# Side-chain substitutions in a minibinder against a bacterial DUF3467 protein

The target is a bacterial DUF3467 domain-containing protein, or possibly one domain of it. Its binding site comprises an exposed β-strand edge, the adjoining sheet face, and a nearby loop and helix. A 63-residue minibinder pairs its second strand with that edge.

Target sequence: MSKKTHKRNNDISKTLKSNDIENIYFNEFALGVSKNDVFMLLRRNGREEIILNASHITAKTFAIALNEAISNFEEETNQKIVVSEDIEKKIGASDKE

Starting binder sequence: GEEKYKFNVWAYAKSDTQEWRIFLSFNTGITEKQAIKETEDLVKRVMGGEEFELSMEVKEIKQ

Predicted structure:
Amino acid sequence: MSKKTHKRNNDISKTLKSNDIENIYFNEFALGVSKNDVFMLLRRNGREEIILNASHITAKTFAIALNEAISNFEEETNQKIVVSEDIEKKIGASDKE
Amino acid sequence: GEEKYKFNVWAYAKSDTQEWRIFLSFNTGITEKQAIKETEDLVKRVMGGEEFELSMEVKEIKQ
């Protein structure tokens, strides 16, 4: 009787750390939105690590998905992650004047 | 020198050709003066050497 074809690879997290994928930590950032462009500049302790560029639609989708993932984590663990509410007010201003 | 805090900074920059809304998070400790300077420097890079008008709101994040 054939078992499952193999022992499950328990190193999936190590695979995601593959040398073919740059692994960047950030704890600061800048976001910019114009009529045509969206950028995210990610920093680690003041050092600029990477600049990401996206369409408005992609950036919006990313923001929504990330917020939902964190909200689900908060619910599942009965936690509340505290952030400055001021951030929410300013980032969306490019949609409307 | 000066004491270091955490800041959120909102910048609005406008030229004849571009209009940008920019947000910066300084979460690791910085003086207000340096946060303003780094915001101005980033805006200058974004504007690519164009002359521009800049308005800025700086808010210290308190514990």

All structures and outcomes here are predictions from a structural model, and none has been verified by measurement. Every substitution is in the binder, and each mutant is built from and compared with the working design, the best sequence up to that point.

## 1. Arg45→His

The binder bearing Arg45→His is predicted to underperform the working design. In the binder's helix, Arg45 forms a salt bridge with target Glu48. Histidine, shorter and mostly uncharged, finds no lasting partner, which probably explains the decline. Binder Asn27 also loses its hydrogen bond to the backbone of target Asn27. Arginine stays.

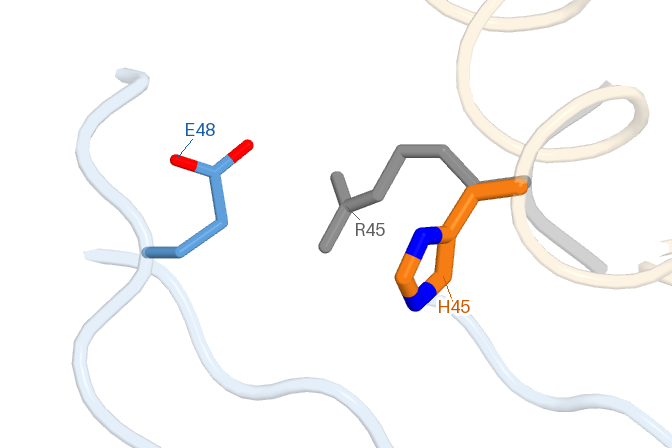
Arg45→His beside target Glu48, with the old side chain in gray, the new one in orange and target residues in blue. These views use one predicted model apiece and draw its polar contacts as dashes; only those that persist from model to model count as bonds in the text.

## 2. Glu19→Asn and Phe23→Leu

Together, Glu19→Asn and Phe23→Leu seem to leave predicted affinity intact. Position 19 only grazes the target with either residue. Leu23 keeps the backbone hydrogen bond to target Leu31 but gives up the ring's contact with target Phe29. Binder Asn27 again loses its bond to target Asn27, which binder Thr28 now touches. The lost ring contact appears affordable here, but neither substitution is kept.

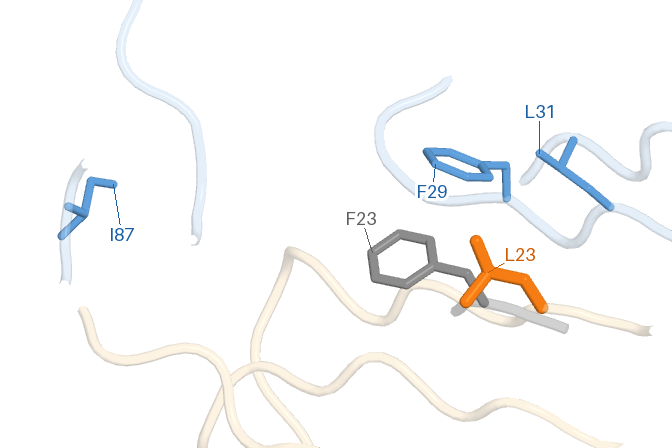
Phe23→Leu with target Phe29, Leu31 and Ile87.

## 3. Ile22→Lys, Thr28→Ile, Arg45→Leu and Lys59→Glu

With Ile22→Lys, Thr28→Ile, Arg45→Leu and Lys59→Glu, the mutant is predicted to bind far more weakly than the working design. The model cannot place it reliably, so only the old contacts offer clues. Isoleucine lacks the hydroxyl with which Thr28 bonds to target Glu28, and leucine cannot form a salt bridge with target Glu48. Lys22 brings charge near target Leu31 and Phe39, while Glu59 would face the like charge of target Asp86. Any of these could contribute, and all are discarded.

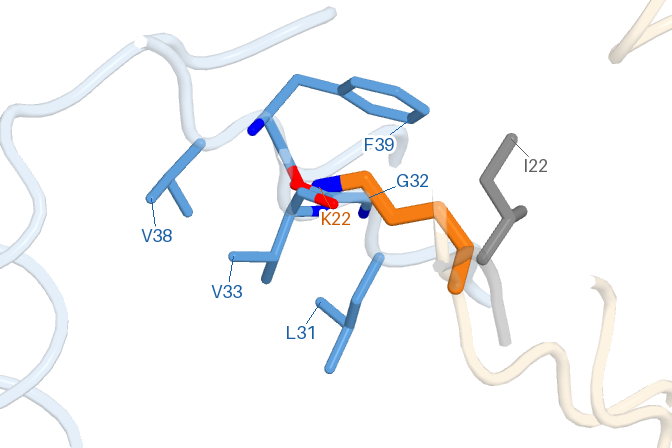
Ile22→Lys, with the mutant laid onto the earlier design's pose, near target Leu31, Gly32, Val33 and Phe39.

## 4. Glu19→Tyr, Phe23→Thr, Leu24→Phe and Arg45→Glu

The mutant combining Glu19→Tyr, Phe23→Thr, Leu24→Phe and Arg45→Glu binds less tightly than the working design in the model. Tyr19 gains contact with target Ser34 and Lys35, and Phe24 reaches beyond target Ala30 to Phe29 and Arg43. However, Thr23 no longer rests against target Phe29, Glu45 cannot pair with target Glu48, and binder Asn27 loses its hydrogen bonds to the target. The missing salt bridge fits mutant 1, although the individual effects cannot be separated. The set is not adopted.

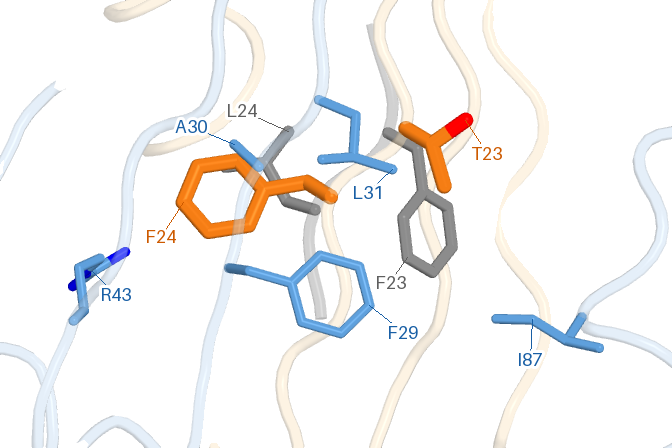
Phe23→Thr and Leu24→Phe with target Phe29, Ala30, Leu31, Arg43 and Ile87.

## 5. Trp20→Ala and Phe23→Ile

Given Trp20→Ala and Phe23→Ile, the mutant is expected to fall short of the working design. The broad ring system of Trp20 covers target Gly32, Val33, Ser34, Asp37 and Phe39, whereas alanine merely brushes Val33. Ile23 keeps its backbone bond but loses target Phe29. Because mutant 2 tolerates a similar loss at position 23, removing the tryptophan is the likelier cause. Both original residues stay.

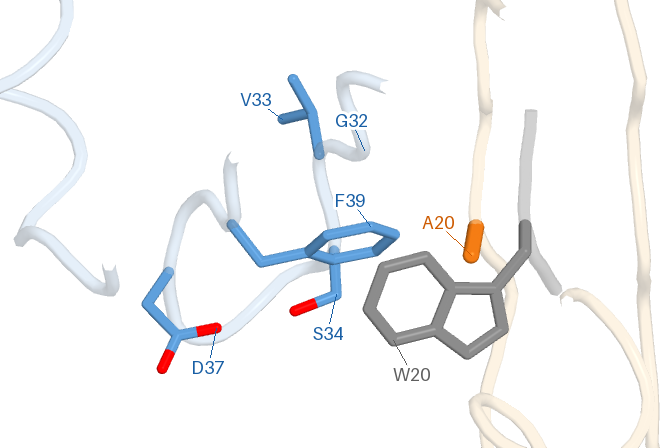
Trp20→Ala against target Gly32, Val33, Ser34, Asp37 and Phe39.

## 6. Ser25→His and Glu57→Lys

The binder bearing Ser25→His and Glu57→Lys is predicted to outperform the working design. Like serine, His25 bonds to the backbone of target Phe29 and lies against that residue. Position 57, on the third strand, has no persistent target contact before or after, and binder Asn27 loses its bond to target Asn27. These contacts do not explain the gain, though the larger histidine may cover Phe29 better. This mutant becomes the working design.

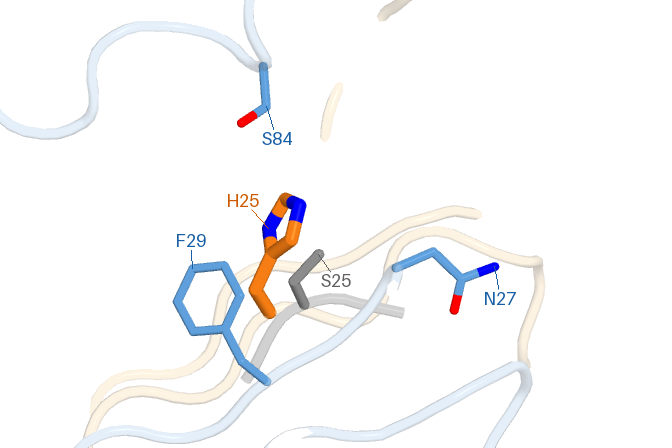
Ser25→His with target Asn27, Phe29 and Ser84.

## 7. Tyr5→Lys

Tyr5→Lys appears to leave modelled affinity unchanged. Neither residue engages the target from this binder loop, so the exchange of a ring for a charge plausibly matters little. A hydrogen bond appears between binder Asn8 and target Ser84 without evident benefit. The substitution is not carried forward.

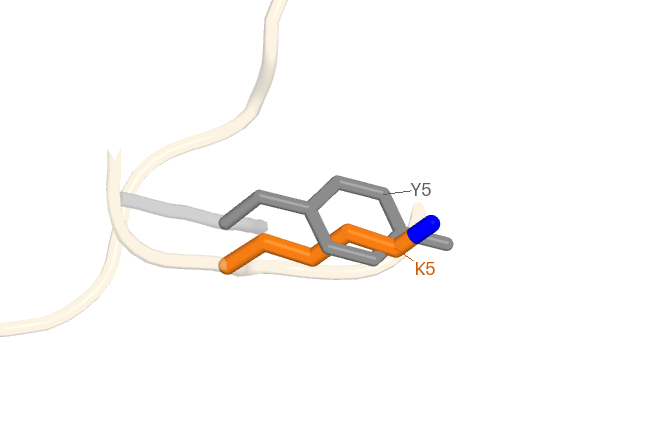
Tyr5→Lys, with no target residue close enough to be drawn.

## 8. Lys57→Ile

The Lys57→Ile mutant and the working design are predicted to bind about equally well. Neither side chain holds a target contact. The positive charge thus seems dispensable, which points tentatively to His25 in mutant 6, although removal of Glu57 could also have helped there. Lys57 stays.

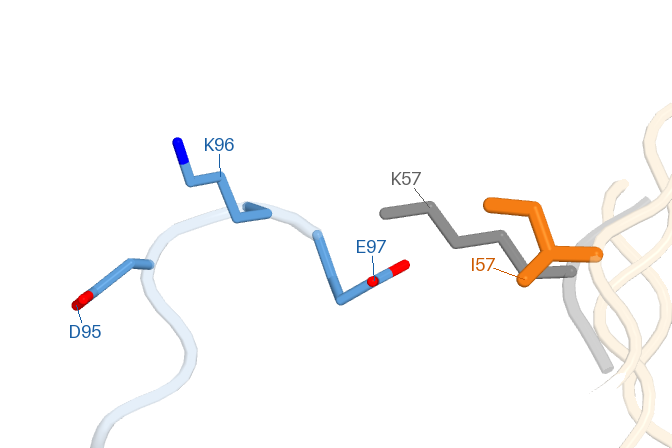
Lys57→Ile with target Asp95, Lys96 and Glu97.

## 9. Leu24→Phe

In the model, the Leu24→Phe mutant binds more tightly than the working design. On the pairing strand, leucine contacts only target Ala30, while the phenyl ring also reaches target Phe29 and Arg43. Binder Leu42 gains contact with target Phe39, and binder Asn27 recovers its bond to target Asn27. A larger, flat side chain probably fills the space over the small alanine better, a benefit that other substitutions may have masked in mutant 4. Phe24 enters the working design.

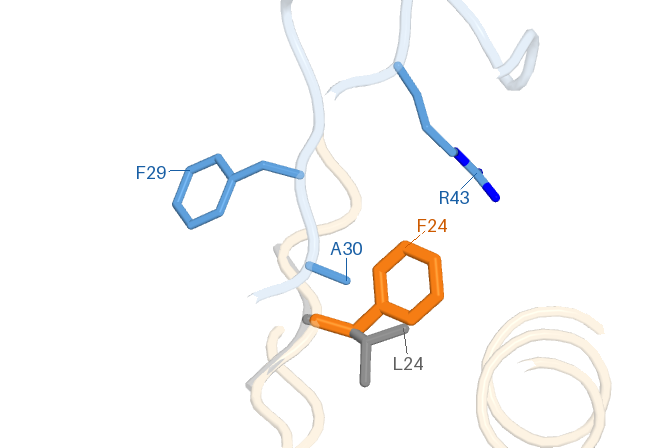
Leu24→Phe with target Phe29, Ala30 and Arg43.

## 10. His25→Ser and Phe26→Leu

Given His25→Ser and Phe26→Leu, the mutant is expected to trail the working design. Serine preserves the interactions with target Phe29, and position 26 stays at the margin of target Glu28 and Arg43. Binder Leu42 loses contact with target Phe39. The result agrees with a preference for His25, but Leu26 could equally disturb the binder's own packing. Neither is retained.

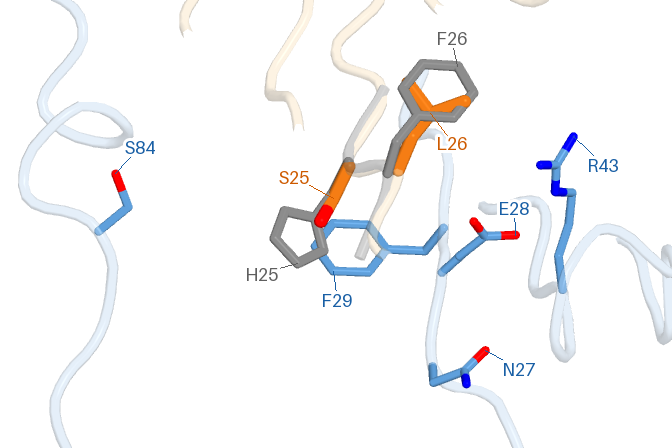
His25→Ser and Phe26→Leu with target Asn27, Glu28, Phe29, Arg43 and Ser84.

## 11. Tyr5→Lys, Gly29→Leu, Val46→Ser and Ile61→Phe

The binder bearing Tyr5→Lys, Gly29→Leu, Val46→Ser and Ile61→Phe is predicted to improve on the working design. Loop positions 5 and 29 remain clear of the target, and Ser46 largely surrenders valine's contact with target Phe39. Phe61 sits against target Ser84, as isoleucine does, but offers more surface. The contacts give no clear reason for the gain. Lys5 alone is neutral in mutant 7, which suggests that the cause lies among the other three. All four are carried forward.

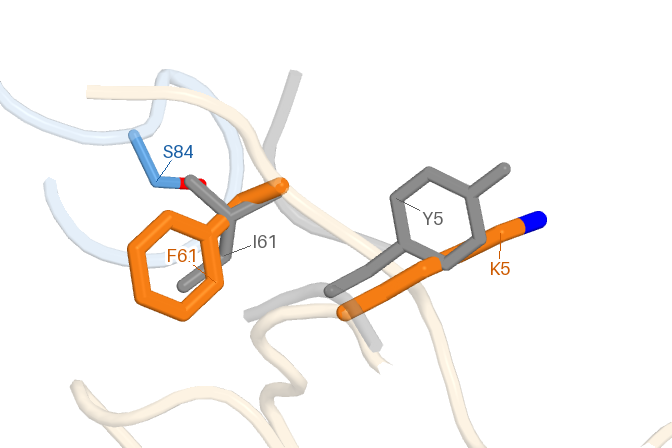
Ile61→Phe and Tyr5→Lys, with target Ser84.

## 12. Glu38→Lys

Glu38→Lys seems to diminish predicted affinity. From the binder's helix, Glu38 forms a salt bridge with target Arg43. Lysine removes that pairing and places a like charge near the arginine, the probable source of the penalty. A new salt bridge between binder Lys59 and target Glu88 does not make up for it, and glutamate stays.

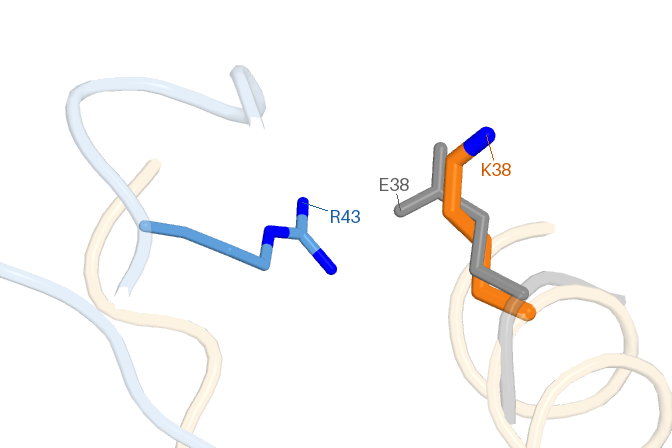
Glu38→Lys beside target Arg43.

## 13. Asn8→Tyr, Glu19→Leu, Arg21→His and Leu42→Ile

With Asn8→Tyr, Glu19→Leu, Arg21→His and Leu42→Ile, the mutant is predicted to bind more weakly than the working design. Tyr8 extends a glancing contact with target Ser84 into packing against Ser84, Asp86 and Ile87. Position 19 remains peripheral, His21 keeps the backbone bond to target Val33, and Ile42 still meets target Phe39 and Leu41. The contacts leave the decline unexplained, although β-branched isoleucine generally suits a helix less well than leucine. The set is dropped.

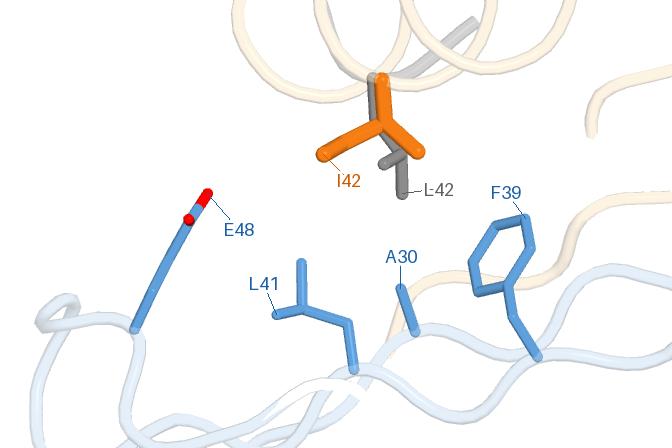
Leu42→Ile with target Ala30, Phe39, Leu41 and Glu48.

## 14. Arg21→Ile, Glu38→Ser, Lys59→Phe and Phe61→Leu

The mutant combining Arg21→Ile, Glu38→Ser, Lys59→Phe and Phe61→Leu binds about as tightly as the working design in the model. Ile21 preserves the backbone bond to target Val33. The salt bridges from Glu38 to target Arg43 and from Lys59 to target Asp86 disappear. In exchange, Phe59 spreads over target Asp86, Ile87 and Glu88, Leu61 touches target Ser84 and Asp86, and binder Lys62 gains a backbone bond to target Glu85. These gains may offset the lost charge pairs. The working design is unchanged.

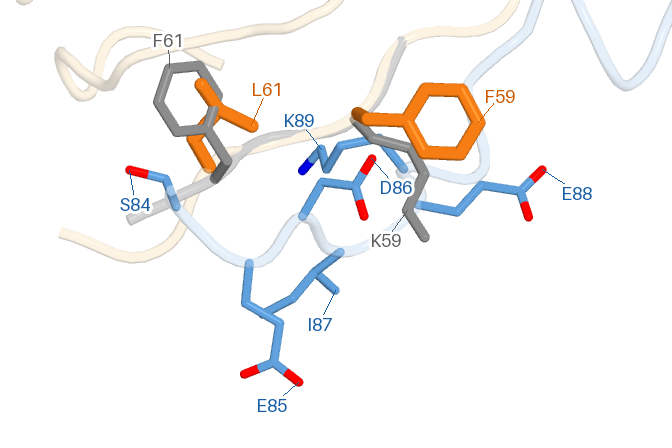
Lys59→Phe and Phe61→Leu, with the old binder laid onto the new pose, beside target Ser84, Glu85, Asp86, Ile87 and Glu88.

## 15. Trp20→His, Phe24→Gln, Phe26→Arg and Leu42→Tyr

Given Trp20→His, Phe24→Gln, Phe26→Arg and Leu42→Tyr, the mutant is expected to fall far short of the working design, and its placement is uncertain. Smaller, more polar residues replace Trp20 and Phe24, which both lie broadly across the target sheet. Arg26 would bring positive charge near target Arg43, and Tyr42 might crowd target Phe39 and Leu41. Disruption of the hydrophobic face is a plausible collective cause. None is kept.

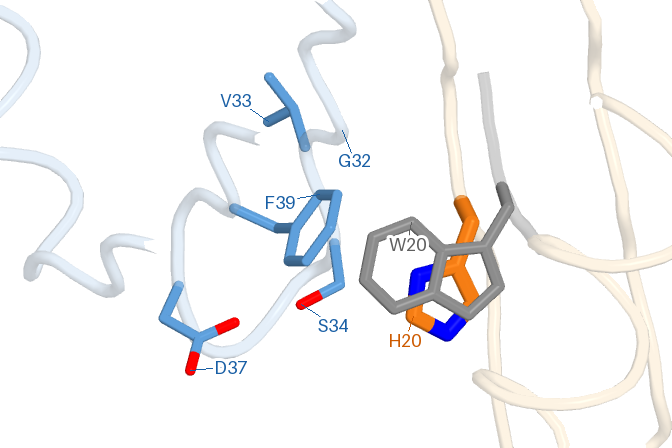
Trp20→His with target Gly32, Val33, Ser34, Asp37 and Phe39.

## 16. Asn27→Gly

The binder bearing Asn27→Gly is predicted to perform like the working design. Binder Asn27 hydrogen-bonds to target Asn27 and Glu28, which glycine only skims. Binder Lys59 also loses its packing against target Asp86. The loop's hydrogen bonds at this position may add little because water can satisfy the same groups. Asparagine is retained.

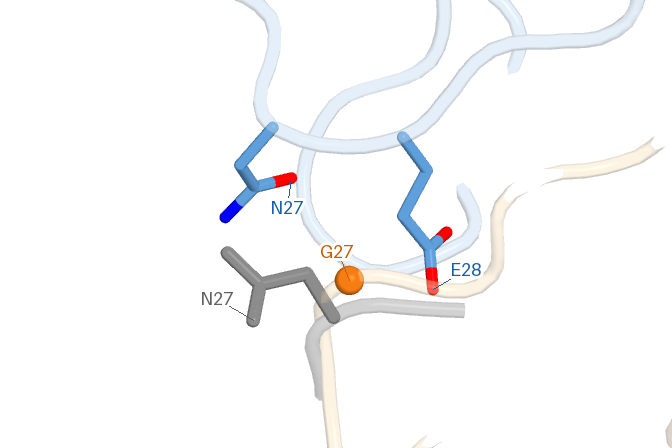
Asn27→Gly with target Asn27 and Glu28.

## 17. Trp20→Tyr, Phe52→Tyr, Lys57→Glu and Phe61→Ile

Together, Trp20→Tyr, Phe52→Tyr, Lys57→Glu and Phe61→Ile seem to lower modelled affinity. Tyrosine covers most of the tryptophan's patch but misses target Asp37. Ile61 loses target Ser84, Glu57 loses a faint contact with target Lys90, and position 52 stays off the interface. Reduced coverage at positions 20 and 61 is a reasonable explanation, but reversal of the earlier change at 57 may also count. The set is discarded.

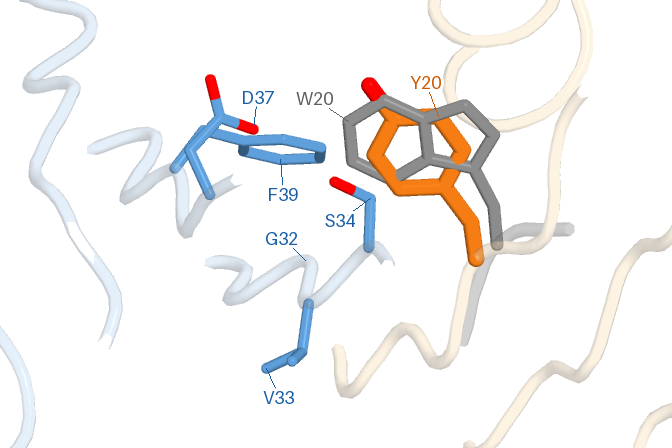
Trp20→Tyr against target Gly32, Val33, Ser34, Asp37 and Phe39.

## 18. Arg21→Ala, Ile22→Gln, Phe23→Tyr and Asn27→Met

With Arg21→Ala, Ile22→Gln, Phe23→Tyr and Asn27→Met, the mutant is predicted to bind much more weakly than the working design. Backbone bonds to target Val33 and Leu31 persist, and Tyr23 still meets target Phe29 and Ile87. Gln22 touches target Gly32 as well as Phe39, Met27 trades a hydrogen bond for packing, and binder Phe24 loses target Phe29. Such modest changes hardly account for the large decline. Burial of the polar groups of Gln22 and Tyr23 may be costly, and alanine is a poor strand former. None is adopted.

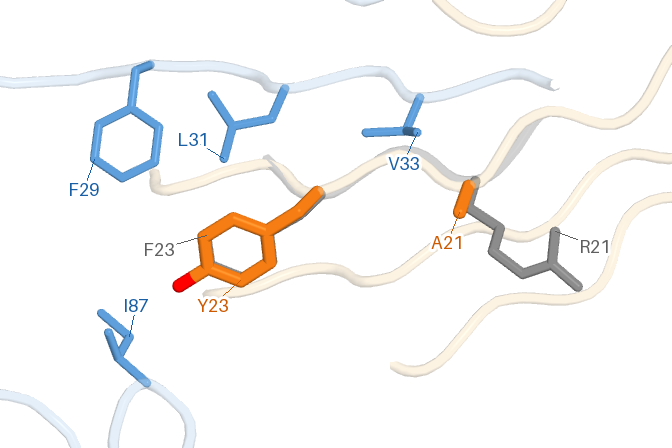
Phe23→Tyr and Arg21→Ala with target Phe29, Leu31, Val33 and Ile87.

## 19. Phe24→Leu

In the model, the Phe24→Leu mutant binds less tightly than the working design. Leucine keeps target Ala30 but reaches neither Phe29 nor Arg43, and binder Leu42 loses target Leu41. This reversal mirrors mutant 9 and supports a direct benefit from the ring. Phe24 stays.

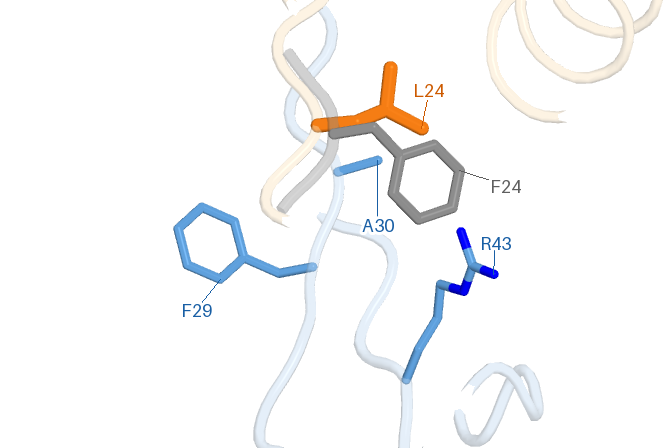
Phe24→Leu with target Phe29, Ala30 and Arg43.

## Final design and target preferences

The best design overall is mutant 11, which carries Tyr5→Lys, Leu24→Phe, Ser25→His, Gly29→Leu, Val46→Ser, Glu57→Lys and Ile61→Phe. It is predicted to bind far better than the starting binder, and its interface is modelled with confidence.

Final binder sequence: GEEKKKFNVWAYAKSDTQEWRIFFHFNTLITEKQAIKETEDLVKRSMGGEEFELSMKVKEFKQ

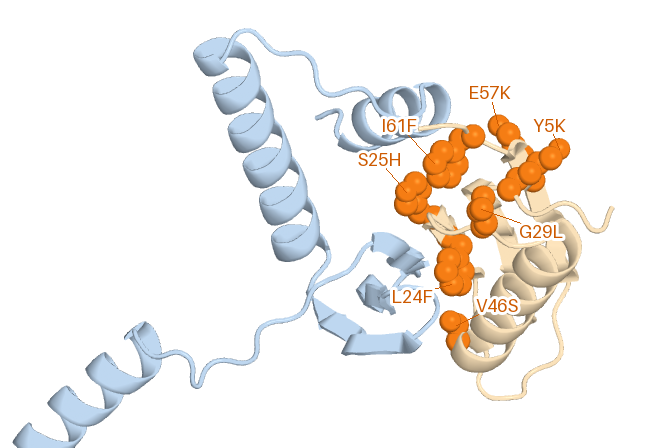
The final complex, with the target in pale blue, the binder in pale orange and side chains that differ from the start as orange spheres.

The predictions favor a binder strand whose backbone pairs with target Val33, Leu31 and Phe29 through positions 21, 23 and 25, and whose large side chains cover the neighboring sheet. Phe24, over target Phe29, Ala30 and Arg43, has the clearest support. Trp20 appears to suit the patch from target Gly32 to Ser34 together with Asp37 and Phe39, though it is never varied alone. Nonpolar Ile22, Phe23 and Leu42 complete the packing, with some tolerance for leucine at 23, and histidine is tentatively preferred at 25.

Around this core, the model favors complementary charges, with binder Arg45 facing target Glu48 and binder Glu38 facing target Arg43. Binder Thr28 hydrogen-bonds to target Glu28, while binder Trp10, Lys59 and Phe61 meet the target between Ser84 and Lys90, where added packing may be able to replace a salt bridge. Positions 5, 27 and 57 each accept a substitution without predicted cost.

The predictions argue against shrinking the aromatic residues at 20 and 24, removing the positive charge at 45, or introducing one at 38. They also discourage polar or charged residues at 22, which appear only in combinations that fare very poorly.